Biochemist: What is the target, and where does the binder sit?

Structural biologist: It is a Bacteroidales protein containing a LacI-type helix-turn-helix domain. The site is a patch of loops, helices and a little strand, rich in histidines and basic side chains. All structures and binding changes here are computed, and none is confirmed by measurement.

Biochemist: The target sequence is: MNNKKHVSLKDLAEELGVSVSTVSRALKDSPEVGEEMRERVKKLAGEWNYRPNPFAISLLKNNPRIIGIIVPDIVTHFYSSIISGISDVARKNHYSVIITSSYEQYELEKQCVEDLMNIRVEGIIACISQETTDYAHFESLIMQRVPLVFFDRVCLHGRCSCVVADNAESGKAATEHFLHHGAKRIGFIGGANHLDIVKQRKHGYLDALRQYQIPIERELIVCEKMTYEEGREATRKLLALPCPPEAILAMNDTLAFAAMKEIKEQGLRIPQDVALIGYTDELHSNYVEPALTAITHQTYEMGVASCNLLLQHLQKNQSPKKVVVPTRLIVRGSSVKSPFSKIE

The starting design, a helical minibinder of 93 residues, is: SEEIEELKKLLAYAVVDKAQKYGLFDNMDELAKELEKAPNFDELVIKIKNILKKHDDELDDEDDKKKMKKLKKEVDKIIKEFQKMLKKVKASN

This is the structural model for those sequences.
């Protein structure tokens, strides 16, 4: 038996000898379609177990109701949780989502934009790749009046709405934690300075050092790529210094886990020899040994905010907004040499 | 005219995007807001040059100084391109 898996509006129209538009109107009880035809259409739809296809309906209206998402990575919990928040808001507003990944590559990011435009998405929510320093592909969306919202790693300042963490504040808080617990030489493992998130977190790190009157030492700041191997290399570089850091702030989860692995492979103890703070989710922070002190994002809420901003721009043209979603520093064993903290 | 005001806005945006590329400014939103305050095209050009000079004078890292030099060169090219566009718009009116 070779039955169709999905009965379409076209299938119904062909069986009844009418246009697809007539079938669609009949299923909606349009008075433009006679009662006898409406009854025939509904009876056949029931007999064939017809289910509306949102893409077929959107093509007829030239309104696909699709939101495109561009992320650098689909494997980490950070992006999957944000995508979940976007998807939940989109579904409640009758939008489908299409998720694309740049894999941290500028050329693939450009392809993501092209692909999403070819299927005529109504708007795009994006996090830029670590390679992105030319924004022409995103500017093209603005010129075409396609709503565009950035989250986490942003660009086109002044032109696009965005959702970001409290990046400078979190970098400062993590660094102050180290300083409060007696560390004086604190390494910073970041990414490329053209990423606003890297600049903001480093600014917070530097601000904490200045507040505590700690001299800024450039060899303690390694800003390279945000890959696992680059995180290993950055950690080796820091640990090879004549006076190695007592603590390391790693600006994301990949770099934090790379640092942890490298410290342990050199036979060093965390936090006794080198304390470590990273940016990661609460679940994975507890899987590692020692459990990782981490800046934790409200990732689902960032996704919700991103989609709400996009929907607002879909409804009317309005000025760009910046939404800040706060983070939390959650202290675990990787940054505290004693189980008891002093109150100061 | 509206065309001249649009060219002013586009110049400001182009400068902000180039500034982000080199990673020399800590608050990109404040830079964008500051450039938007300029009342006309000529005042915007003056403001851009003043901001870059002040920021350059505050830099103490040689790599950042090299990046600032490259940024200034690119911004000068962008300003010249927009000045050519401005002349064409005024000649069309």
């Amino acid at each position: 038996m070779n039955n169709k898996k999905h009965v379409s509006l076209k299938d119904l129209a062909e069986e009844l000898g009418v246009s697809v538009s007539t079938v669609s109107r009949a299923l909606k009880d349009s008075p433009e379609v006679g009662e006898e035809m409406r009854e025939r259409v509904k009876k056949l739809a029931g007999e064939w177990n017809y289910r509306p296809n949102p893409f077929a309906i959107s093509l007829l209206k030239n309104n696909p109701r699709i939101i495109g998402i561009i992320v650098p990575d689909i494997v980490t919990h950070f992006y999957s949780s944000i995508i979940s928040g976007i998807s939940d808001v989109a579904r409640k507003n009758h939008y489908s989502v299409i998720i694309t990944s740049s894999y941290e590559q500028y050329e693939l990011e450009k392809q993501c934009v092209e692909d999403l435009m070819n299927i005529r998405v109504e708007g795009i929510i994006a996090c830029i790749s670590q390679e992105t320093t030319d924004y022409a592909h995103f500017e093209s969306l603005i010129m075409q009046r396609v709503p565009l919202v950035f989250f986490d790693r942003v660009c086109l300042h002044g032109r696009c709405s965005c959702v970001v963490a409290d990046n400078a504040e979190s970098g400062k808080a993590a660094t102050e934690h180290f300083l409060h617990h007696g560390a004086k030489r604190i390494g910073f493992i970041g990414g490329a300075n053209h990423l606003d998130i890297v600049k903001q977190r480093k600014h917070g790190y530097l601000d904490a050092l200045r507040q505590y009157q700690i001299p800024i030492e450039r060899e303690l700041i390694v800003c390279e790529k945000m890959t696992y191997e680059e995180g290993r290399e950055a950690t080796r570089k820091l640990l090879a210094l004549p006076c190695p850091p007592e603590a390391i702030l790693a600006m994301n989860d990949t770099l934090a886990f790379a640092a942890m692995k490298e410290i342990k492979e050199q036979g060093l103890r965390i936090p006794q020899d080198v304390a470590l703070i990273g940016y990661t989710d609460e679940l994975h922070s507890n899987y590692v040994e020692p459990a990782l002190t981490a800046i934790t994002h409200q990732t689902y809420e960032m996704g919700v905010a991103s989609c709400n901003l996009l929907l607002q721009h879909l409804q009317k043209n309005q000025s760009p907004k910046k939404v800040v979603v706060p983070t939390r520093l959650i202290v675990r064993g990787s940054s505290v040499k004693s189980p008891f903290s002093k109150i100061e | 005219s509206e065309e001249i005001e649009e060219l002013k806005k586009l110049l400001a945006y182009a400068v902000v995007d180039k500034a982000q590329k080199y990673g020399l400014f800590d608050n990109m939103d404040e830079l964008a807001k500051e450039l938007e305050k300029a009342p006309n095209f000529d005042e915007l050009v003056i403001k851009i040059k003043n901001i870059l000079k002040k920021h350059d004078d505050e830099l103490d890292d040689e790599d950042d100084k090299k990046k600032m030099k490259k940024l200034k060169k690119e911004v000068d090219k962008i300003i010249k391109e927009f000045q050519k566009m401005l002349k064409k718009v005024k000649a069309s009116n």

For the first round, what happens to affinity with aspartate in place of the binder's Tyr13?

Structural biologist: Predicted affinity falls sharply. Tyr13, in the first helix, lies against the target's Arg159, and with aspartate there is no reliable docked position. An acid might seem a natural partner for arginine, but the ring's broad surface probably matters more. The starting design remains the current lead.

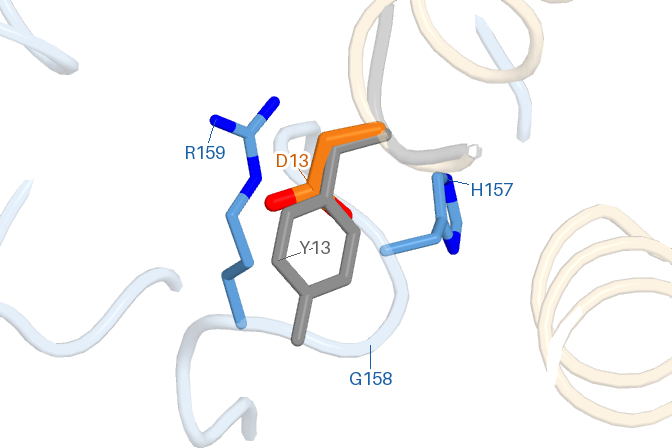
Aspartate in place of Tyr13, overlaid on the earlier pose near the target's His157, Gly158 and Arg159, with the old side chain gray, the new one orange and target residues blue. Only one of the repeated predictions is pictured each time, with dashes for its possible hydrogen bonds; only those that persist from model to model count as bonds in the text.

Biochemist: What's the binding verdict on glutamine in place of Leu11, together with glutamate in place of Lys77?

Structural biologist: Favorable: stronger predicted binding, and both edits enter the current lead. Position 11 is in the first helix and 77 in the fourth. Neither touches the target consistently before or after, so contacts don't explain the gain, and neither edit can be credited alone.

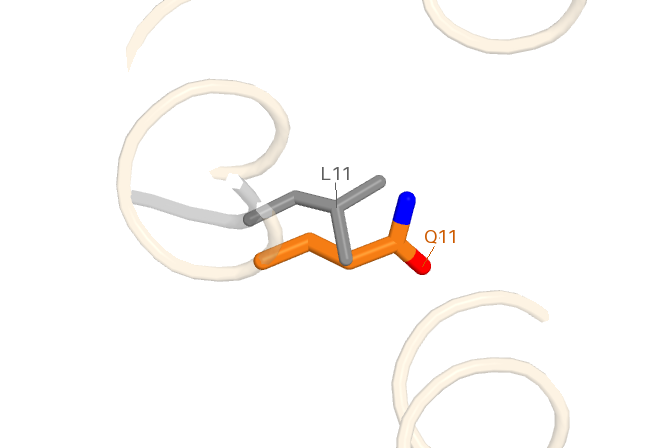
Glutamine in place of Leu11, with no target residue near enough to show.

Biochemist: Classify glutamate in place of Asp26: affinity-enhancing, affinity-reducing or neutral?

Structural biologist: Strongly affinity-reducing in the prediction, so it is dropped. From a binder loop, Asp26 forms a salt bridge with the target's Lys199, hydrogen-bonds through its backbone to Gln200 and rests against His203. Glutamate keeps the latter contacts and adds a hydrogen bond to His203, while the binder's Met28 now meets the target's Asp196. But the salt bridge is gone, which suggests that the extra methylene misplaces the charge.

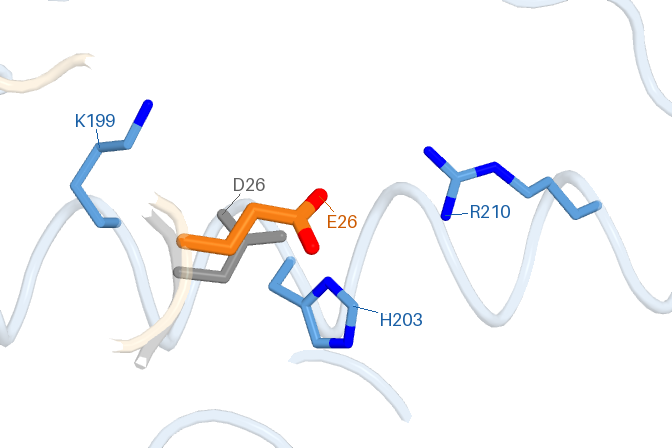
Glutamate in place of Asp26, with the target's Lys199, His203 and Arg210.

Biochemist: Does asparagine in place of Gln20, with threonine in place of Asp26, weaken binding?

Structural biologist: Yes, it is predicted to, severely, and no convincing complex emerges. Gln20, in the first helix, nestles against the target's Tyr135 and Cys155 and hydrogen-bonds to the backbone of Val154 and His194. Asparagine may be too short for that, and threonine has no charge to offer Lys199. Either could be responsible, and neither is kept.

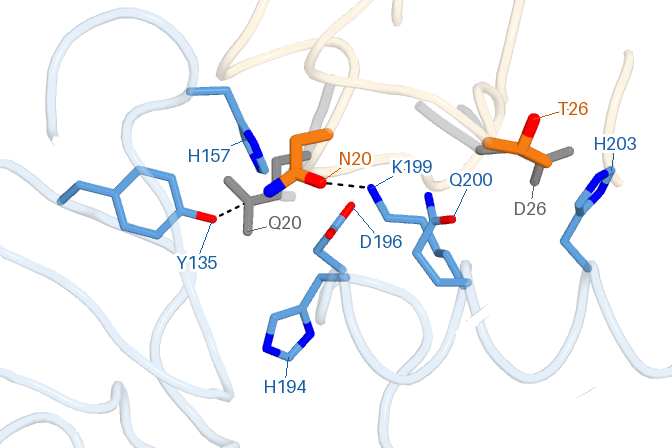
Asparagine in place of Gln20 and threonine in place of Asp26, with target residues including Tyr135, His194 and Lys199.

Biochemist: Evaluate glutamine in place of Gly23, plus serine in place of Asp29: better binder, worse binder or equivalent?

Structural biologist: A much worse binder by prediction, with its placement uncertain, so both are discarded. The backbone of Gly23, in the loop, hydrogen-bonds to the target's Lys199. Asp29, in the second helix, hydrogen-bonds to His157 and pairs with Lys322. Glutamine may strain a turn that suits glycine, and serine removes the charge, but the effects can't be separated.

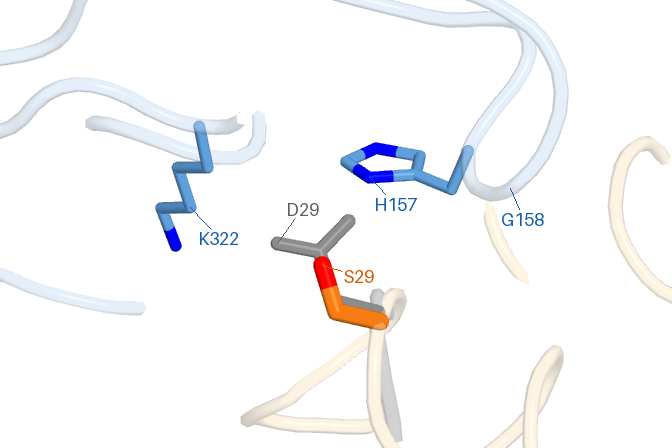
Serine in place of Asp29, overlaid on the earlier pose near the target's His157, Gly158 and Lys322.

Biochemist: Would valine in place of Tyr13 bind more weakly than the current lead, or more strongly?

Structural biologist: Much more weakly, the prediction says, again without a dependable pose. Valine is nonpolar but short, and presumably can't cover the target's Arg159 as the ring does. That points to size and shape, beyond simple hydrophobicity. Tyrosine stays.

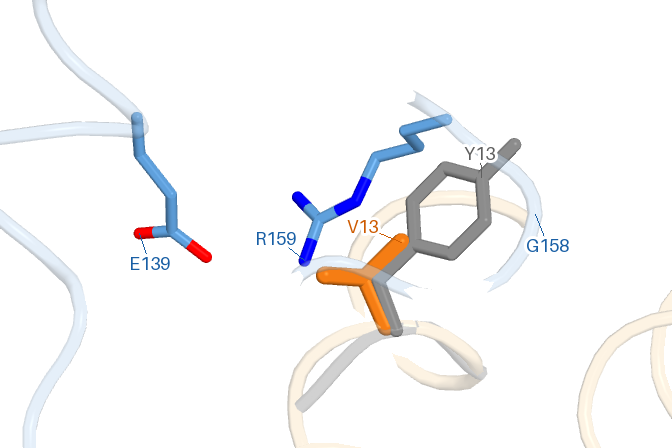
Valine in place of Tyr13, overlaid on the earlier pose near the target's Glu139, Gly158 and Arg159.

Biochemist: What happens to affinity with valine in place of Ala32?

Structural biologist: Predicted affinity rises, and valine joins the current lead. Both side chains touch the target's His157 from the second helix, but valine's extra methyl groups plausibly fit the ring more snugly. Nearby contacts shift too: the binder's Gln20 gains a hydrogen bond to His157, Asp29 loses its own, and Asp26 no longer leans on the target's His203.

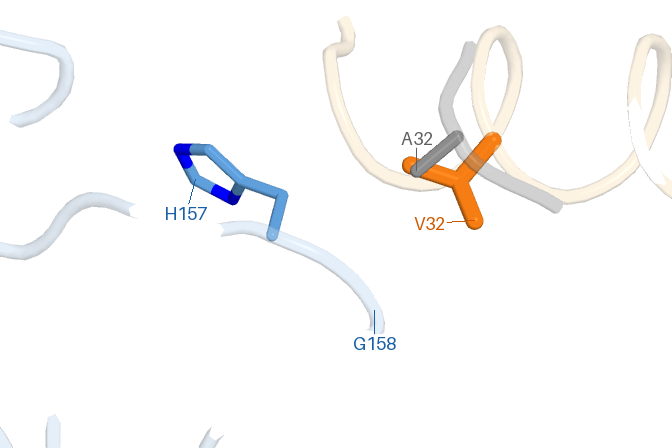
Valine in place of Ala32, with the target's His157 and Gly158.

Biochemist: And the verdict on lysine in place of the binder's His55?

Structural biologist: Indifferent: no real predicted change. Neither side chain makes a lasting contact with the target from this spot in the third helix, which likely explains it. The edit isn't retained.

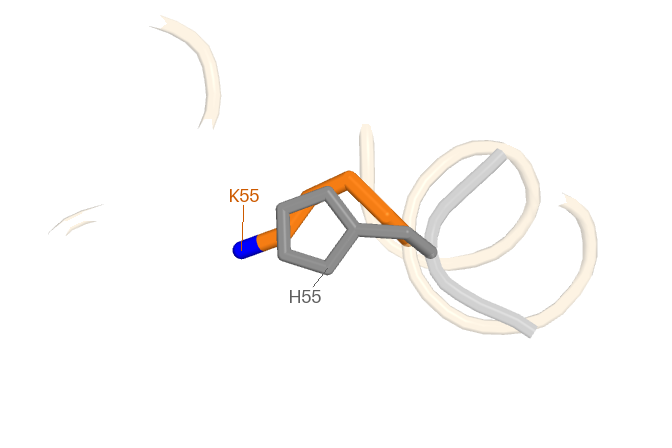
Lysine in place of His55, with no target residue close enough to draw.

Biochemist: How would you classify leucine in place of Met28, combined with asparagine in place of Phe41?

Structural biologist: Neutral, as modelled. Leucine, similarly nonpolar, takes over methionine's contact with the target's His157 from the second helix. Position 41, in the third helix, stays off the interface. The binder's Asp26 and Asp29 gain hydrogen bonds to His203 and His157 respectively, and Val32 touches Gly158, yet these extra contacts bring no clear benefit. The current lead is unchanged.

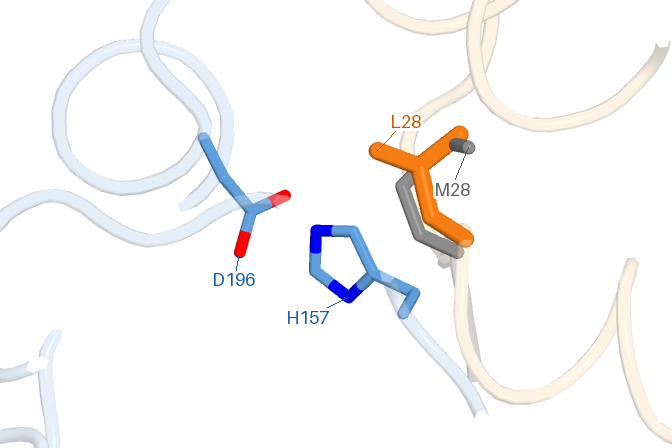
Leucine in place of Met28, with the target's His157 and Asp196.

Biochemist: Does glutamine in place of Phe25, with glutamate in place of Asp61, weaken binding?

Structural biologist: Yes, heavily in the prediction, leaving no trustworthy pose. Both are loop residues. Phe25 only grazes the target's Lys199, while Asp61 forms a salt bridge with Arg218. Losing the ring might unsettle the loop that carries Asp26, or the longer acid might suit Arg218 poorly. The cause is unresolved, and neither edit goes forward.

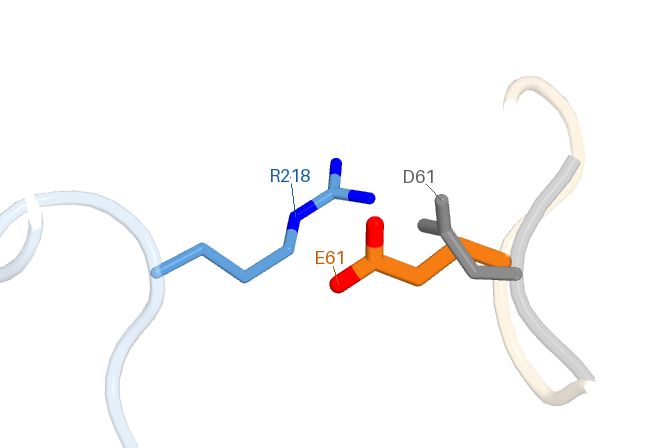
Glutamate in place of Asp61, overlaid on the earlier pose near the target's Arg218.

Biochemist: Evaluate alanine in place of Val32, along with lysine in place of Glu77: better, worse or equivalent?

Structural biologist: A worse predicted binder, so these reversions are set aside. Alanine still touches the target's His157, but the hydrogen bond to that histidine passes from Gln20 back to Asp29. Position 77 still has no stable contact. This agrees with valine's earlier benefit, though the charge reversal may contribute.

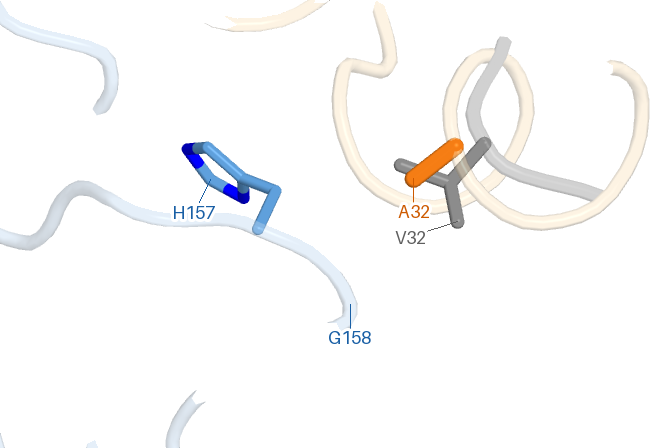
Alanine in place of Val32, with the target's His157 and Gly158.

Biochemist: Would methionine in place of the binder's Lys47 bind more weakly or more strongly?

Structural biologist: Probably neither; the predictions are roughly equal. This third-helix position doesn't engage the target with either side chain, so its charge appears dispensable. The current lead keeps lysine.

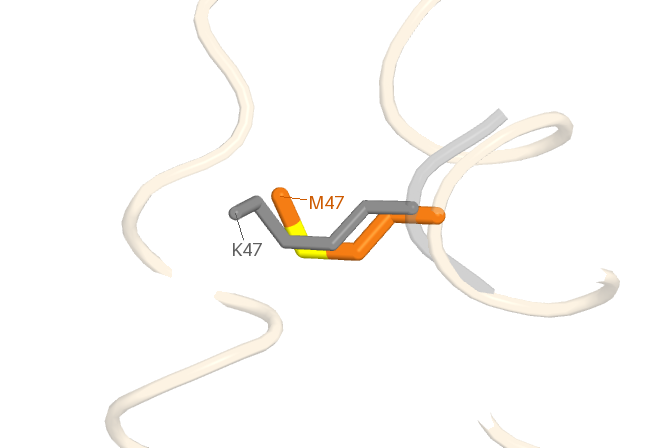
Methionine in place of Lys47, with no target residue within drawing range.

Biochemist: What happens to affinity with isoleucine in place of Phe41?

Structural biologist: Predicted affinity holds steady. Isoleucine, like phenylalanine, has no regular contact with the target. Elsewhere, the binder's Asp60 picks up a salt bridge to Arg218, to no evident advantage. The edit isn't adopted.

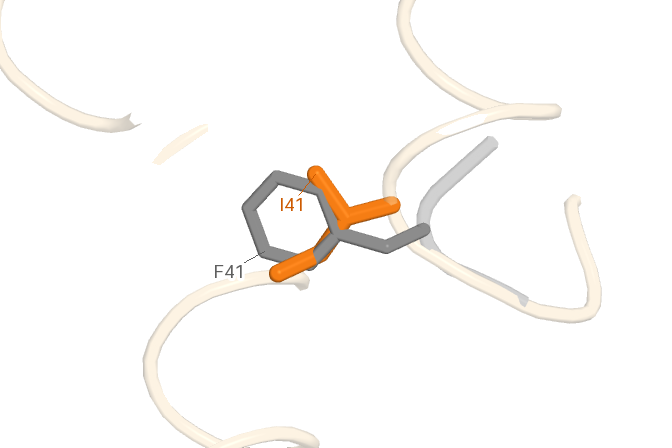
Isoleucine in place of Phe41, with no target residue near enough to appear.

Biochemist: What's the verdict on aspartate in place of Tyr13, now in the current lead?

Structural biologist: Unfavorable: far weaker predicted binding, with no settled pose. Tyrosine here covers the target's Gly158 as well as Arg159. The gains elsewhere apparently can't make up for losing that packing, so tyrosine stays.

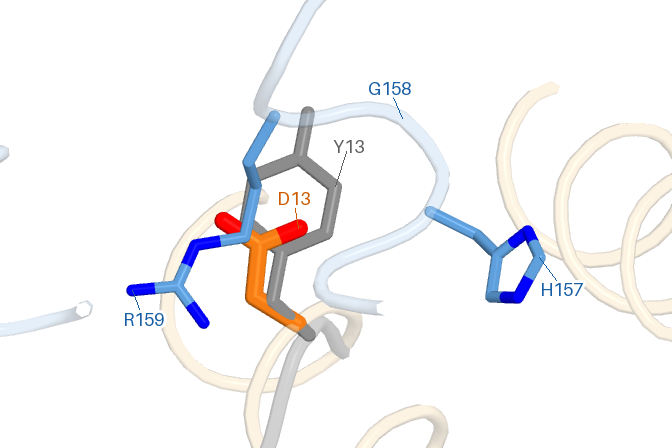
Aspartate in place of Tyr13, with the target's His157, Gly158 and Arg159.

Biochemist: Which design is best overall?

Structural biologist: The one carrying glutamine in place of Leu11, valine in place of Ala32 and glutamate in place of Lys77. It is predicted to bind far better than the start, with a confidently modelled interface.

Its sequence is: SEEIEELKKLQAYAVVDKAQKYGLFDNMDELVKELEKAPNFDELVIKIKNILKKHDDELDDEDDKKKMKKLKKEVDEIIKEFQKMLKKVKASN

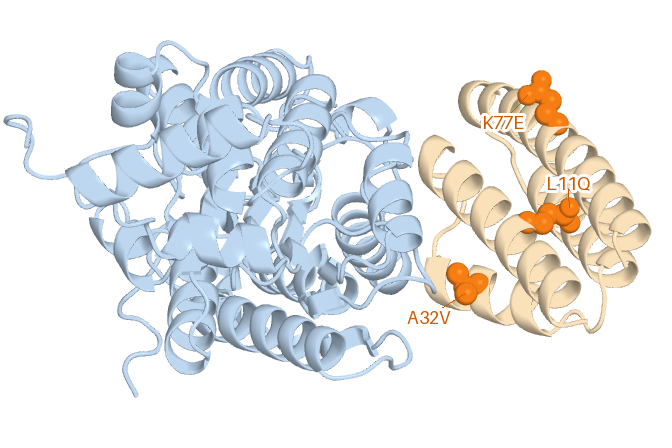
The whole final complex, with the target pale blue, the binder pale orange and side chains that differ from the start as orange spheres.

Biochemist: So what does this target want from a binder?

Structural biologist: The predictions favor a large aromatic at binder position 13, over the target's Gly158 and Arg159, and a short acid at 26, facing Lys199. Against His157, they favor valine over alanine at 32 and a nonpolar side chain at 28, where methionine or leucine seems to serve.

They also support keeping Gln20 for its hydrogen bonds, Gly23 and Phe25 in the loop, and Asp29 and Asp61 opposite the target's Lys322 and Arg218, though these were only changed in pairs. Gln11 and Glu77 help together, for reasons the contacts don't reveal, while the edits at 41, 47 and 55 make little difference. The things to avoid are shrinking Tyr13, lengthening Asp26, and assuming that a matching charge or an added contact means stronger predicted binding.